Designing a nanobody against MIX23

The site on protein MIX23 from Strongyloidea posed a problem of mixed chemistry. It was largely helical, with glutamates and arginines lying among leucines, isoleucines and phenylalanines. A binder had to cover nonpolar surface while leaving the charged groups either paired or exposed to water.

Target sequence: MSSSAQVDCKDLAAFMTRLGALRKADDSVIIELNDALPTQSFHPKNSRATCEHVGKRLAELQLERIALIERCLSENQQQENSVPQGTMEARLLRNTIRQIRAEFEVEEIIGARTRKAVDERCGKIF

Starting nanobody: QVQLQESGGGLVMTGGSLRLSCAVSGRSSRFYDKAWFRQAPGKEREFVSGMVAPGGSTYSADSVKDRFTISRDKTKNTVYLQMNSLKPEDTAVYYCAAGPPGYVGDGSPPENYAYWGQGTQVTVSS

Predicted complex (target, then binder):
């Protein structure tokens, strides 16, 4: 489970693969929510505990993805600063930086979707 | 760490309006839930209005929901509280707060927010 090796942020494909895996982790949490509600009869207190747990797990997962995006953005920006401007290498790094930065907007879309899913099952329990 | 700075408080007549601002900075701060709280002298800090990130859903306390509106400017990473039809009972120090994303329903207690601004005084005179 644990690995101390970090994704090589200079390898865009490796970054996208790791980010995609972390994004898929949301799916299993949503399946857990759907299995627990509404197909099972629970007291409102048990439903509240489930909703709080799912919300926290989704938040923690998203923060982990955001941390990955920020680290890789920072590392590529640092590398761009170390190469001469106007070179092909600098242009490739700017393109990589733009692609990594765009993943924040994808995270906003994902977060809105998962929040809606949680609200549909949990919105009236509080 | 996340830092919050409120501004826009002041003295206003009953029936008047004010717009409070909360400048937010820090790593990943755009993905934290934001809220306004207020504290009148001798009273406990109470929830006023909040915004869930991502997605931008908003919630307000019943006592202000027809008069106060929370909004944001994502490009400036700033959260606003538009306060209309102000009453003397709205007199308080208003605080901006931020916490990790999660399920909050129709407001959360202050203990769920890890980061707080210094506060801005709003005084509504008769």
């Amino acid at each position: 489970m644990s690995s101390s090796a970090q994704v090589d942020c200079k390898d865009l494909a490796a970054f996208m693969t790791r980010l995609g895996a972390l994004r898929k982790a949301d799916d299993s949490v949503i399946i857990e929510l759907n299995d627990a509600l509404p197909t099972q009869s629970f007291h409102p207190k048990n439903s509240r505990a489930t909703c709080e747990h799912v919300g926290k797990r989704l938040a923690e997962l998203q923060l982990e993805r955001i941390a990955l995006i920020e680290r890789c953005l920072s590392e590529n920006q640092q590398q761009e600063n170390s190469v001469p401007q106007g070179t092909m290498e600098a242009r490739l790094l700017r393109n990589t930086i733009r692609q990594i930065r765009a993943e924040f907007e994808v995270e906003e879309i994902i977060g809105a979707r998962t929040r809606k899913a949680v609200d549909e099952r949990c919105g009236k329990i509080f | 760490q996340v830092q919050l700075q409120e501004s826009g408080g002041g003295l206003v007549m009953t029936g008047g309006s004010l717009r409070l601002s909360c400048a937010v900075s820090g790593r990943s701060s755009r993905f934290y839930d934001k809220a306004w709280f207020r504290q009148a002298p001798g009273k406990e800090r109470e929830f006023v209005s909040g915004m869930v990130a991502p997605g931008g859903s908003t919630y307000s306390a019943d006592s202000v929901k027809d008069r106060f509106t929370i909004s944001r400017d994502k490009t400036k990473n700033t959260v606003y509280l538009q306060m209309n039809s102000l009453k003397p009972e709205d007199t308080a120090v208003y605080y901006c707060a931020a916490g990790p994303p999660g399920y909050v329903g129709d407001g959360s207690p202050p203990e769920n927010y890890a980061y707080w601004g210094q506060g801005t005084q709003v005084t509504v005179s008769s």

Residues are numbered sequentially along each chain, without an antibody numbering scheme. All structures and outcomes here were computed, and none was measured in a laboratory.

In the starting model, the binder's CDR1 loop met the target's Glu70 through Arg27 and Ser28, and its Glu105 through Arg30. Framework residues Arg72 and Lys74 paired with the target's Glu108, while CDR2 and CDR3 both reached the target's Arg115. This design was the first lead, and each mutant was made from and compared with the current lead.

Changing Phe31 to Tyr in CDR1 together with Tyr103 to Arg in CDR3 weakened predicted binding. The binder's Phe31 had rested against the target's Ile66, Phe104, Glu107 and Glu108, while Tyr103 had only grazed the target's Gly55, Arg115 and Phe126. The mutant could not be placed with confidence, so its contacts were unknown. Either the added hydroxyl or the new positive charge could have been responsible, and neither was kept.

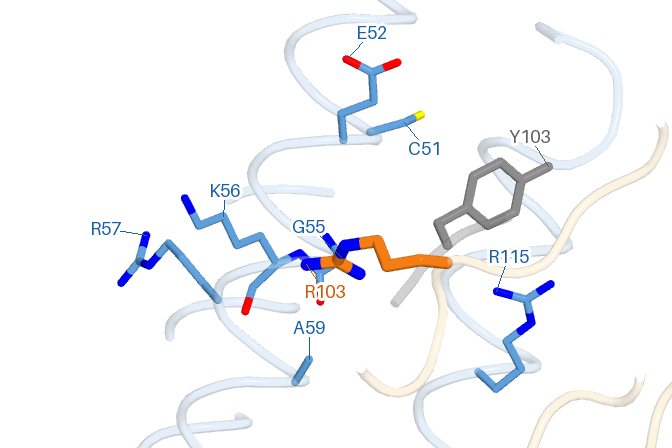
Tyr103 to Arg, laid onto the earlier design's pose, with the old side chain in gray, the new one in orange and target residues including Glu52, Gly55 and Arg115 in blue. Here and below, any dashes link polar atoms that lie close in one sampled model; only those that persist from model to model count as bonds in the text.

Predicted binding improved under Pro100 to Arg in CDR3. The proline had made only glancing contact with the target's Leu63. The arginine brushed both Leu63 and Glu60, and the binder's Tyr59 gained packing against the target's Phe126. A positive charge near Glu60 may have helped, as may a less constrained backbone, but no salt bridge appeared and such light contacts did not fully explain the gain. This mutant became the current lead.

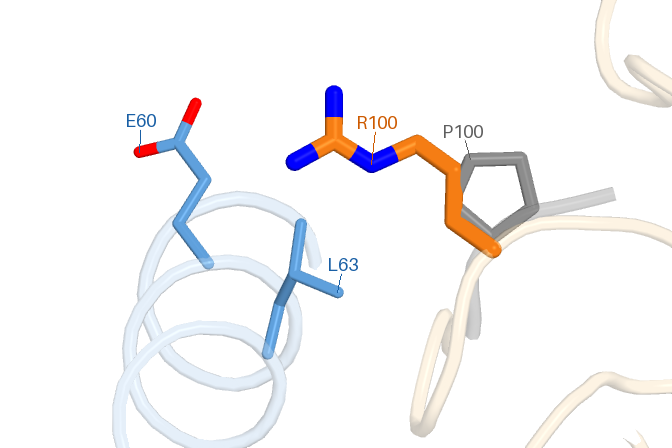
Pro100 to Arg, shown with the target's Glu60 and Leu63.

With Phe31 to Ile and, in CDR2, Val52 to Leu, modelled binding moved sharply downward. The binder's Val52 had lain against the target's Arg115 and Phe126, and the mutant had no reliable pose. Both replacements were hydrophobic, which suggested that at least one of these positions needed a particular shape as well as a nonpolar surface. The lead was unchanged.

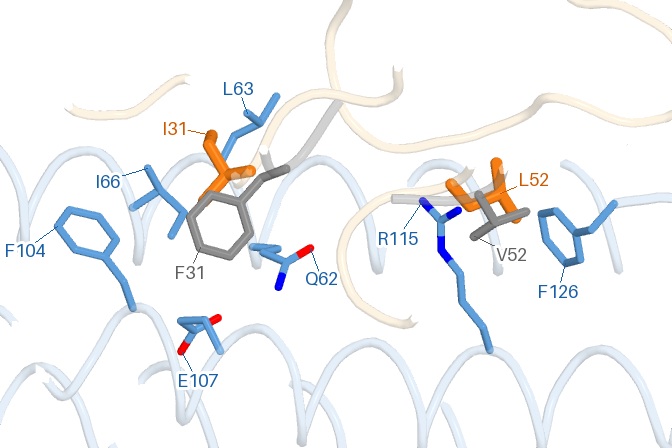
Phe31 to Ile and Val52 to Leu, with target residues including Ile66, Phe104, Arg115 and Phe126.

The predicted affinity of the Ser28 to Leu mutant, in CDR1, sank below that of the current lead. Serine had formed a hydrogen bond with the target's Glu70, whereas leucine could only lie against it. The binder's Arg27 picked up a salt bridge to that glutamate, but Phe31 lost touch with the target's Glu107 and Tyr59 with its Lys124. A carboxylate was probably better served by a small hydrogen bond donor than by a bulky hydrocarbon, and the serine stayed.

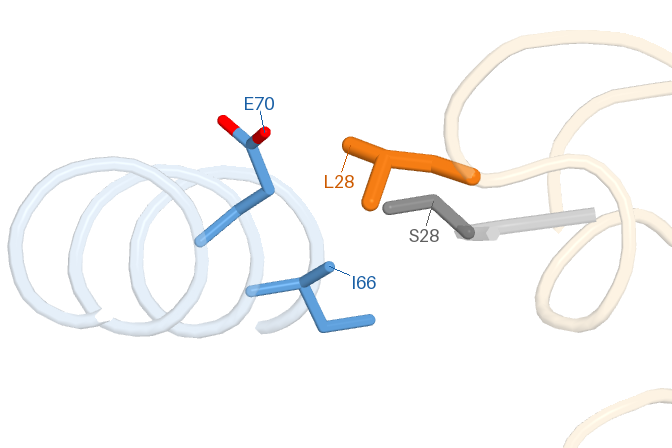
Ser28 to Leu, shown with the target's Ile66 and Glu70.

Introducing Phe31 to His and Val52 to Asp greatly weakened predicted binding. No credible pose replaced the packing that the two original residues had supplied. Histidine offered a smaller, more polar ring to the target's Ile66 and Phe104. Aspartate might in principle have paired with the target's Arg115, but it also put a charge where valine had met Phe126. The two effects could not be separated, and both mutations were dropped.

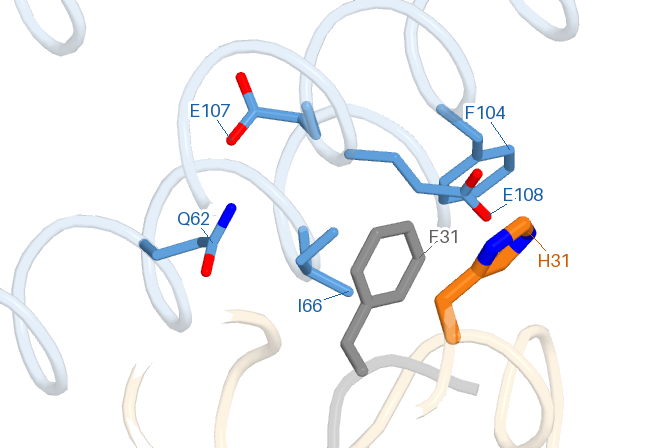
Phe31 to His, with the target's Gln62, Ile66, Phe104, Glu107 and Glu108.

Computed binding was severely impaired under Phe31 to Arg with Val52 to Ile. Again the complex could not be modelled confidently. Isoleucine added just one carbon to valine, while arginine replaced a flat ring with a flexible, charged chain. Any attraction to the target's Glu107 and Glu108 evidently failed to rescue the pair, and the lead stood.

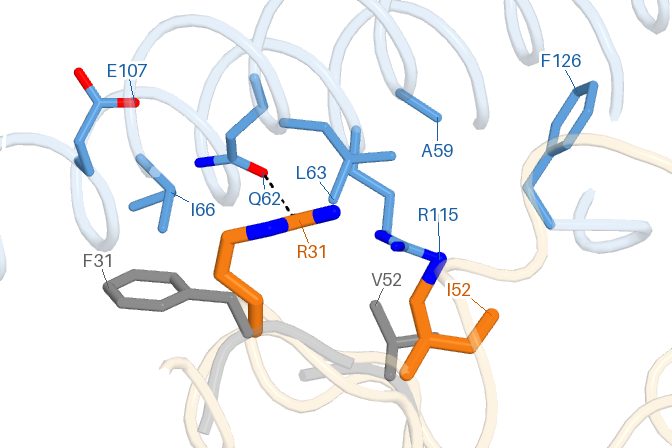
Phe31 to Arg and Val52 to Ile, with target residues including Ile66, Glu107, Arg115 and Phe126.

After Phe31 to Asp alone, modelled binding fell steeply. The mutant had no dependable pose, and this time the loss belonged to a single position. Aspartate removed the ring that had covered the target's Ile66 and Phe104, and would have brought a negative charge close to Glu107 and Glu108. Lost packing and repulsion were both plausible causes. The phenylalanine was retained.

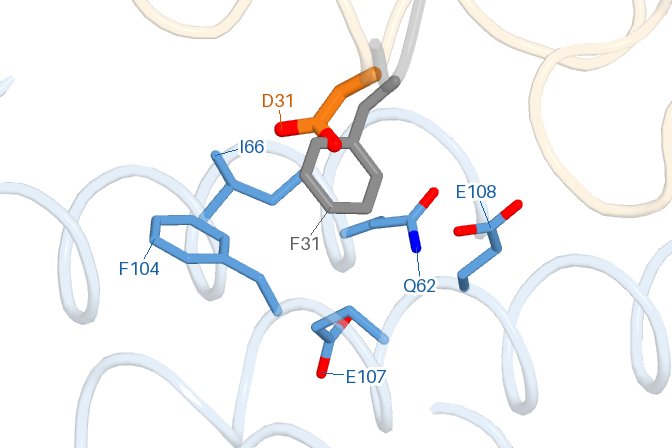
Phe31 to Asp, laid onto the earlier design's pose, with target residues including Ile66, Phe104, Glu107 and Glu108.

The predicted affinity of the Val104 to Phe mutant, in CDR3, stayed about level with the current lead. The binder's valine had scarcely reached the target's Ile125, and the new ring settled against Glu52. Next door, the binder's Tyr103 gained packing on the target's Leu58 and a backbone hydrogen bond to Arg115, while Tyr59 lost contact with Lys124. There appeared to be room for a ring here, but the rearrangement brought no net benefit and was not carried forward.

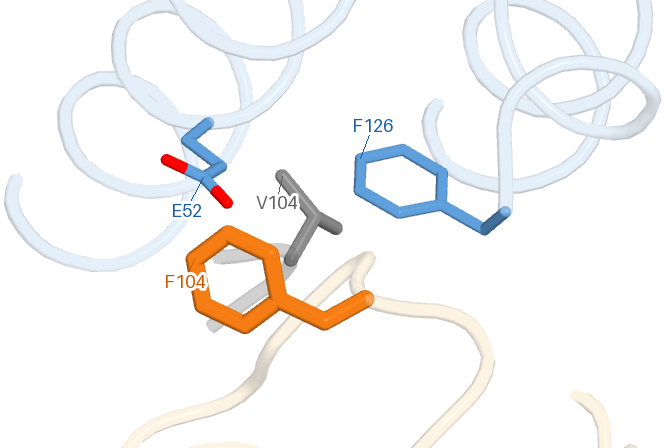
Val104 to Phe, with the old binder laid onto the new pose and the target's Glu52 and Phe126 drawn.

When Phe31 to Tyr was introduced by itself, predicted binding became far weaker. One added hydroxyl was enough to leave the complex without a trustworthy pose. The ring's place among the target's Ile66, Phe104, Glu107 and Glu108 may have been too snug for an extra atom, or unable to satisfy a buried polar group. Since even this close analogue fared badly, the change at position 31 could have accounted for the earlier paired losses, whatever the partner mutations did. The lead kept Phe31.

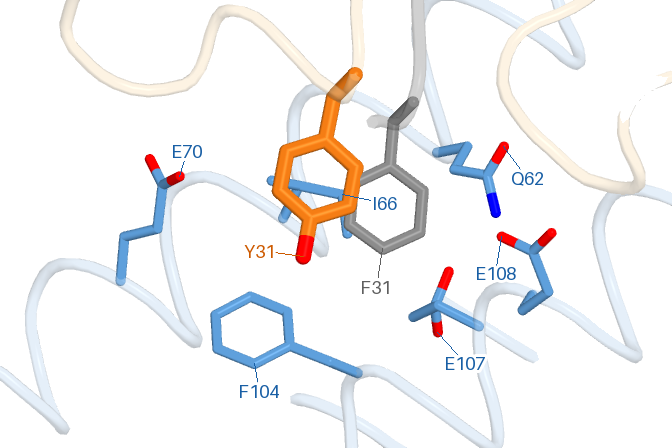
Phe31 to Tyr, with target residues including Ile66, Glu70, Phe104 and Glu108.

Predicted binding was essentially preserved under Tyr59 to Phe in CDR2. The tyrosine had leaned on the target's Lys124 and Phe126, whereas the phenylalanine made no lasting contact with the target. Losing those contacts at so little cost suggested that they were peripheral. With nothing gained, the tyrosine remained.

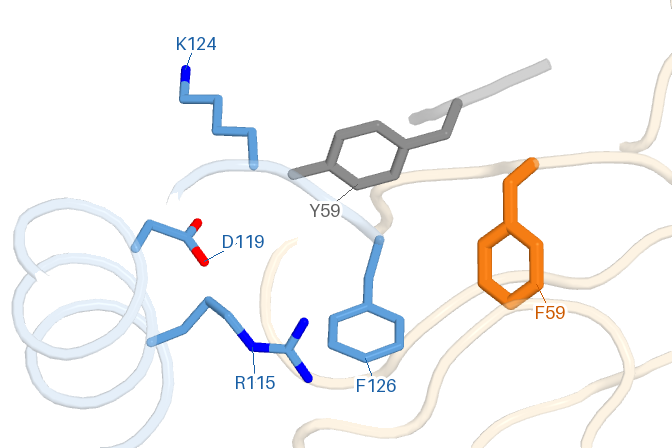
Tyr59 to Phe, with the target's Arg115, Asp119, Lys124 and Phe126.

With Phe31 to Tyr and, in CDR3, Asp106 to Phe, modelled binding dropped a long way. The binder's Asp106 had held no consistent contact with the target, and the mutant's position was too uncertain to show whether phenylalanine found one. Tyr31 alone had already produced a loss of this order, so little could be learned about position 106. Neither mutation was adopted.

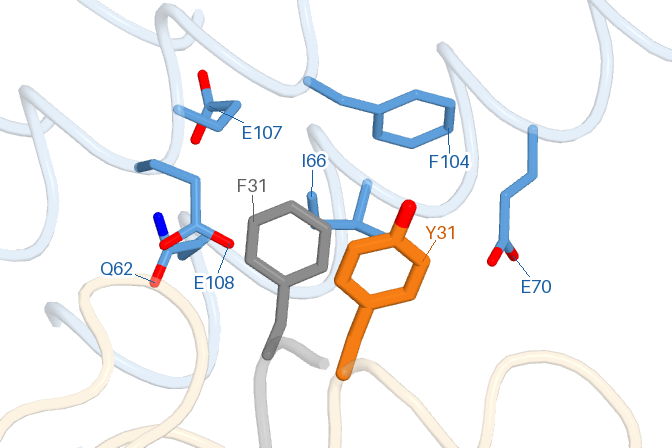
Phe31 to Tyr in the mutant that also carried Asp106 to Phe, with target residues including Ile66, Phe104, Glu107 and Glu108.

Pro54 to Asn in CDR2, combined with Val104 to Tyr, raised predicted affinity above the current lead. Asparagine kept the proline's contact with the target's Gly111 and added a hydrogen bond to Gln62. Where valine had only skimmed the target's Ile125, tyrosine packed against Cys51, Glu52, Val118, Cys122 and Ile125. The binder's Tyr103 also gained contact with the target's Leu58 and Thr114, although Tyr59 lost Lys124.

An amide suited the glutamine, and a ring with a polar tip plausibly suited a mostly nonpolar patch bordered by a glutamate. Phenylalanine at 104 had been neutral, so a ring alone had not sufficed. The gain could have come from the hydroxyl, from Asn54 or from both, and the pair went forward as the current lead.

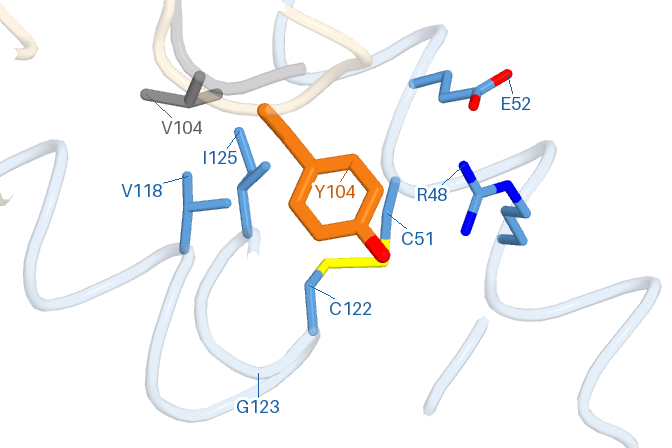
Val104 to Tyr, with target residues including Cys51, Glu52, Val118, Cys122 and Ile125.

Changing Tyr103 to Asn weakened predicted binding. In the current lead, this tyrosine lay against the target's Gly55, Leu58 and Ala59 on one helix and Gly111, Thr114 and Arg115 on another, with a hydrogen bond to Gln62. Asparagine kept none of this and only grazed the target's Lys56. It was probably too short and polar to span the surface left open by the glycines and alanine, and it was not kept.

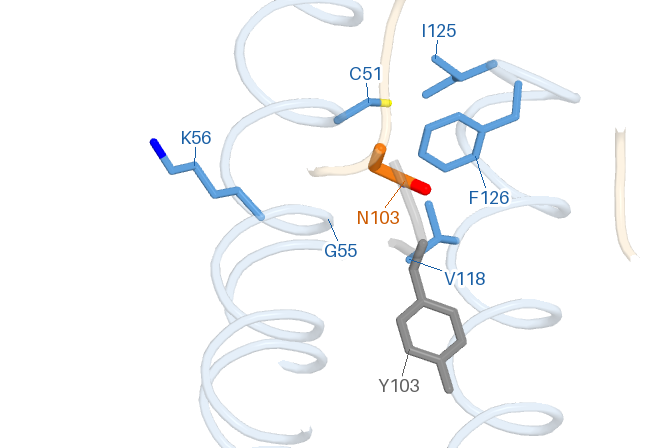
Tyr103 to Asn, with the old binder laid onto the new pose and target residues including Cys51, Gly55 and Lys56.

Computed binding was impaired under Tyr103 to Glu. In place of the tyrosine's broad packing and hydrogen bond, glutamate made no stable contact, even with the target's Arg115. Together with the asparagine result, this suggested that the position depended on a large ring for which a polar or acidic group was no substitute. Tyr103 stayed.

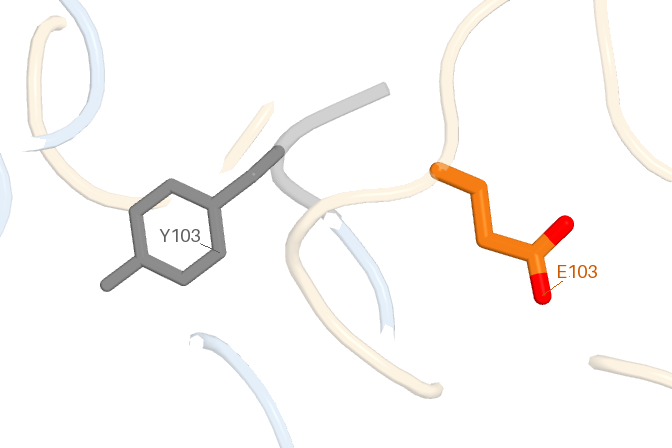
Tyr103 to Glu, with the old binder laid onto the new pose and no target residue close enough to be drawn.

After Tyr59 to Leu and, in CDR3, Pro101 to Asp, modelled binding moved downward. Leucine preserved the tyrosine's packing on the target's Phe126. Aspartate, however, gave up the proline's contact with the target's Leu63 and found no other, while the binder's Tyr103 lost Thr114. The contacts pointed toward position 101, where a charge replaced a rigid nonpolar ring, but neither mutation was tested alone. Both were set aside.

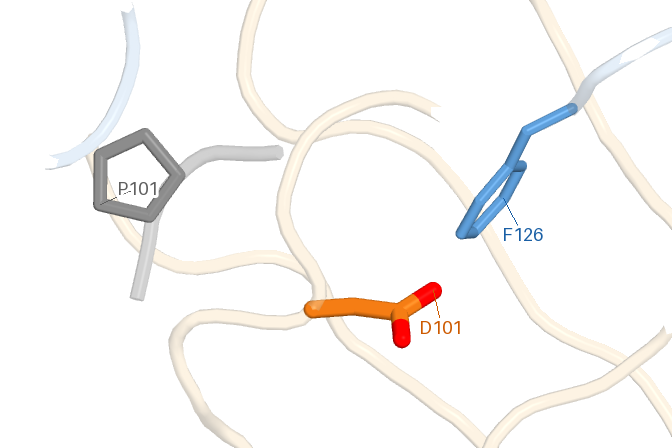
Pro101 to Asp, with the old binder laid onto the new pose and the target's Phe126 drawn.

The predicted affinity of the Gly102 to Ser mutant, in CDR3, rose above the current lead. Glycine had been only in faint contact with the target's Arg115, and serine restored the backbone hydrogen bond to it seen in the starting design. The binder's Pro101 also gained packing on the target's Gln62, and Arg27 on Glu70. Because the bond came from the backbone, serine may have helped by steadying the loop more than through its hydroxyl. The mutation was kept.

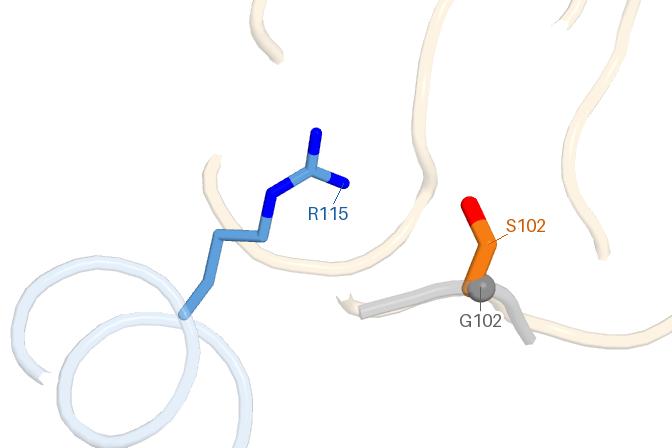
Gly102 to Ser, shown with the target's Arg115.

That mutant was the best design overall, carrying Pro54 to Asn, Pro100 to Arg, Gly102 to Ser and Val104 to Tyr. Its predicted binding was far better than that of the starting nanobody, and its interface was modelled with confidence.

Final sequence: QVQLQESGGGLVMTGGSLRLSCAVSGRSSRFYDKAWFRQAPGKEREFVSGMVANGGSTYSADSVKDRFTISRDKTKNTVYLQMNSLKPEDTAVYYCAAGRPSYYGDGSPPENYAYWGQGTQVTVSS

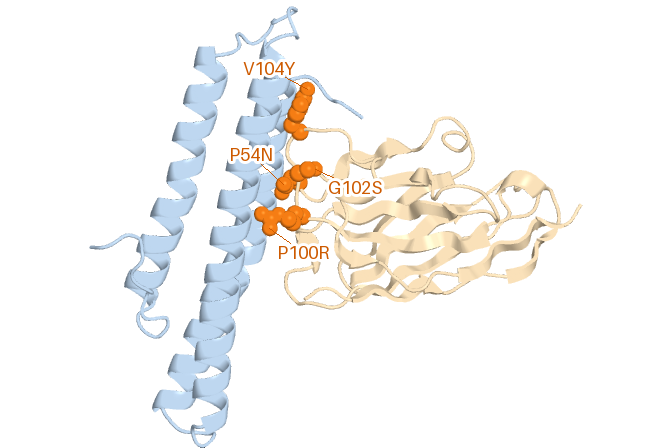
The whole final complex, with the target in pale blue, the binder in pale orange and the side chains that differ from the start as orange spheres.

Taken together, the predictions favored a binder with well-placed aromatic side chains. Phe31 belonged against the target's Ile66, Phe104, Glu107 and Glu108, and no mutant that replaced it held a confident pose. Tyr103 was favored for spanning the target's helices from Leu58 to Arg115 and bonding to Gln62. Tyr104, on the target's Cys51, Glu52, Cys122 and Ile125, was favored in combination with Asn54, which also bonded to Gln62.

Around these rings, the models favored Ser28 as a donor to the target's Glu70, Ser102 with its backbone on Arg115, and Arg100 beside Pro101 at Leu63. The binder's Arg30 and Lys74 supplied salt bridges to the target's Glu105 and Glu108 patch, though neither was varied. Position 59 looked forgiving, and Val52 was never tested alone. The predictions argued against a bulky hydrophobe at 28, asparagine or glutamate at 103, probably an acid at 101, and above all the replacement of Phe31, even by tyrosine.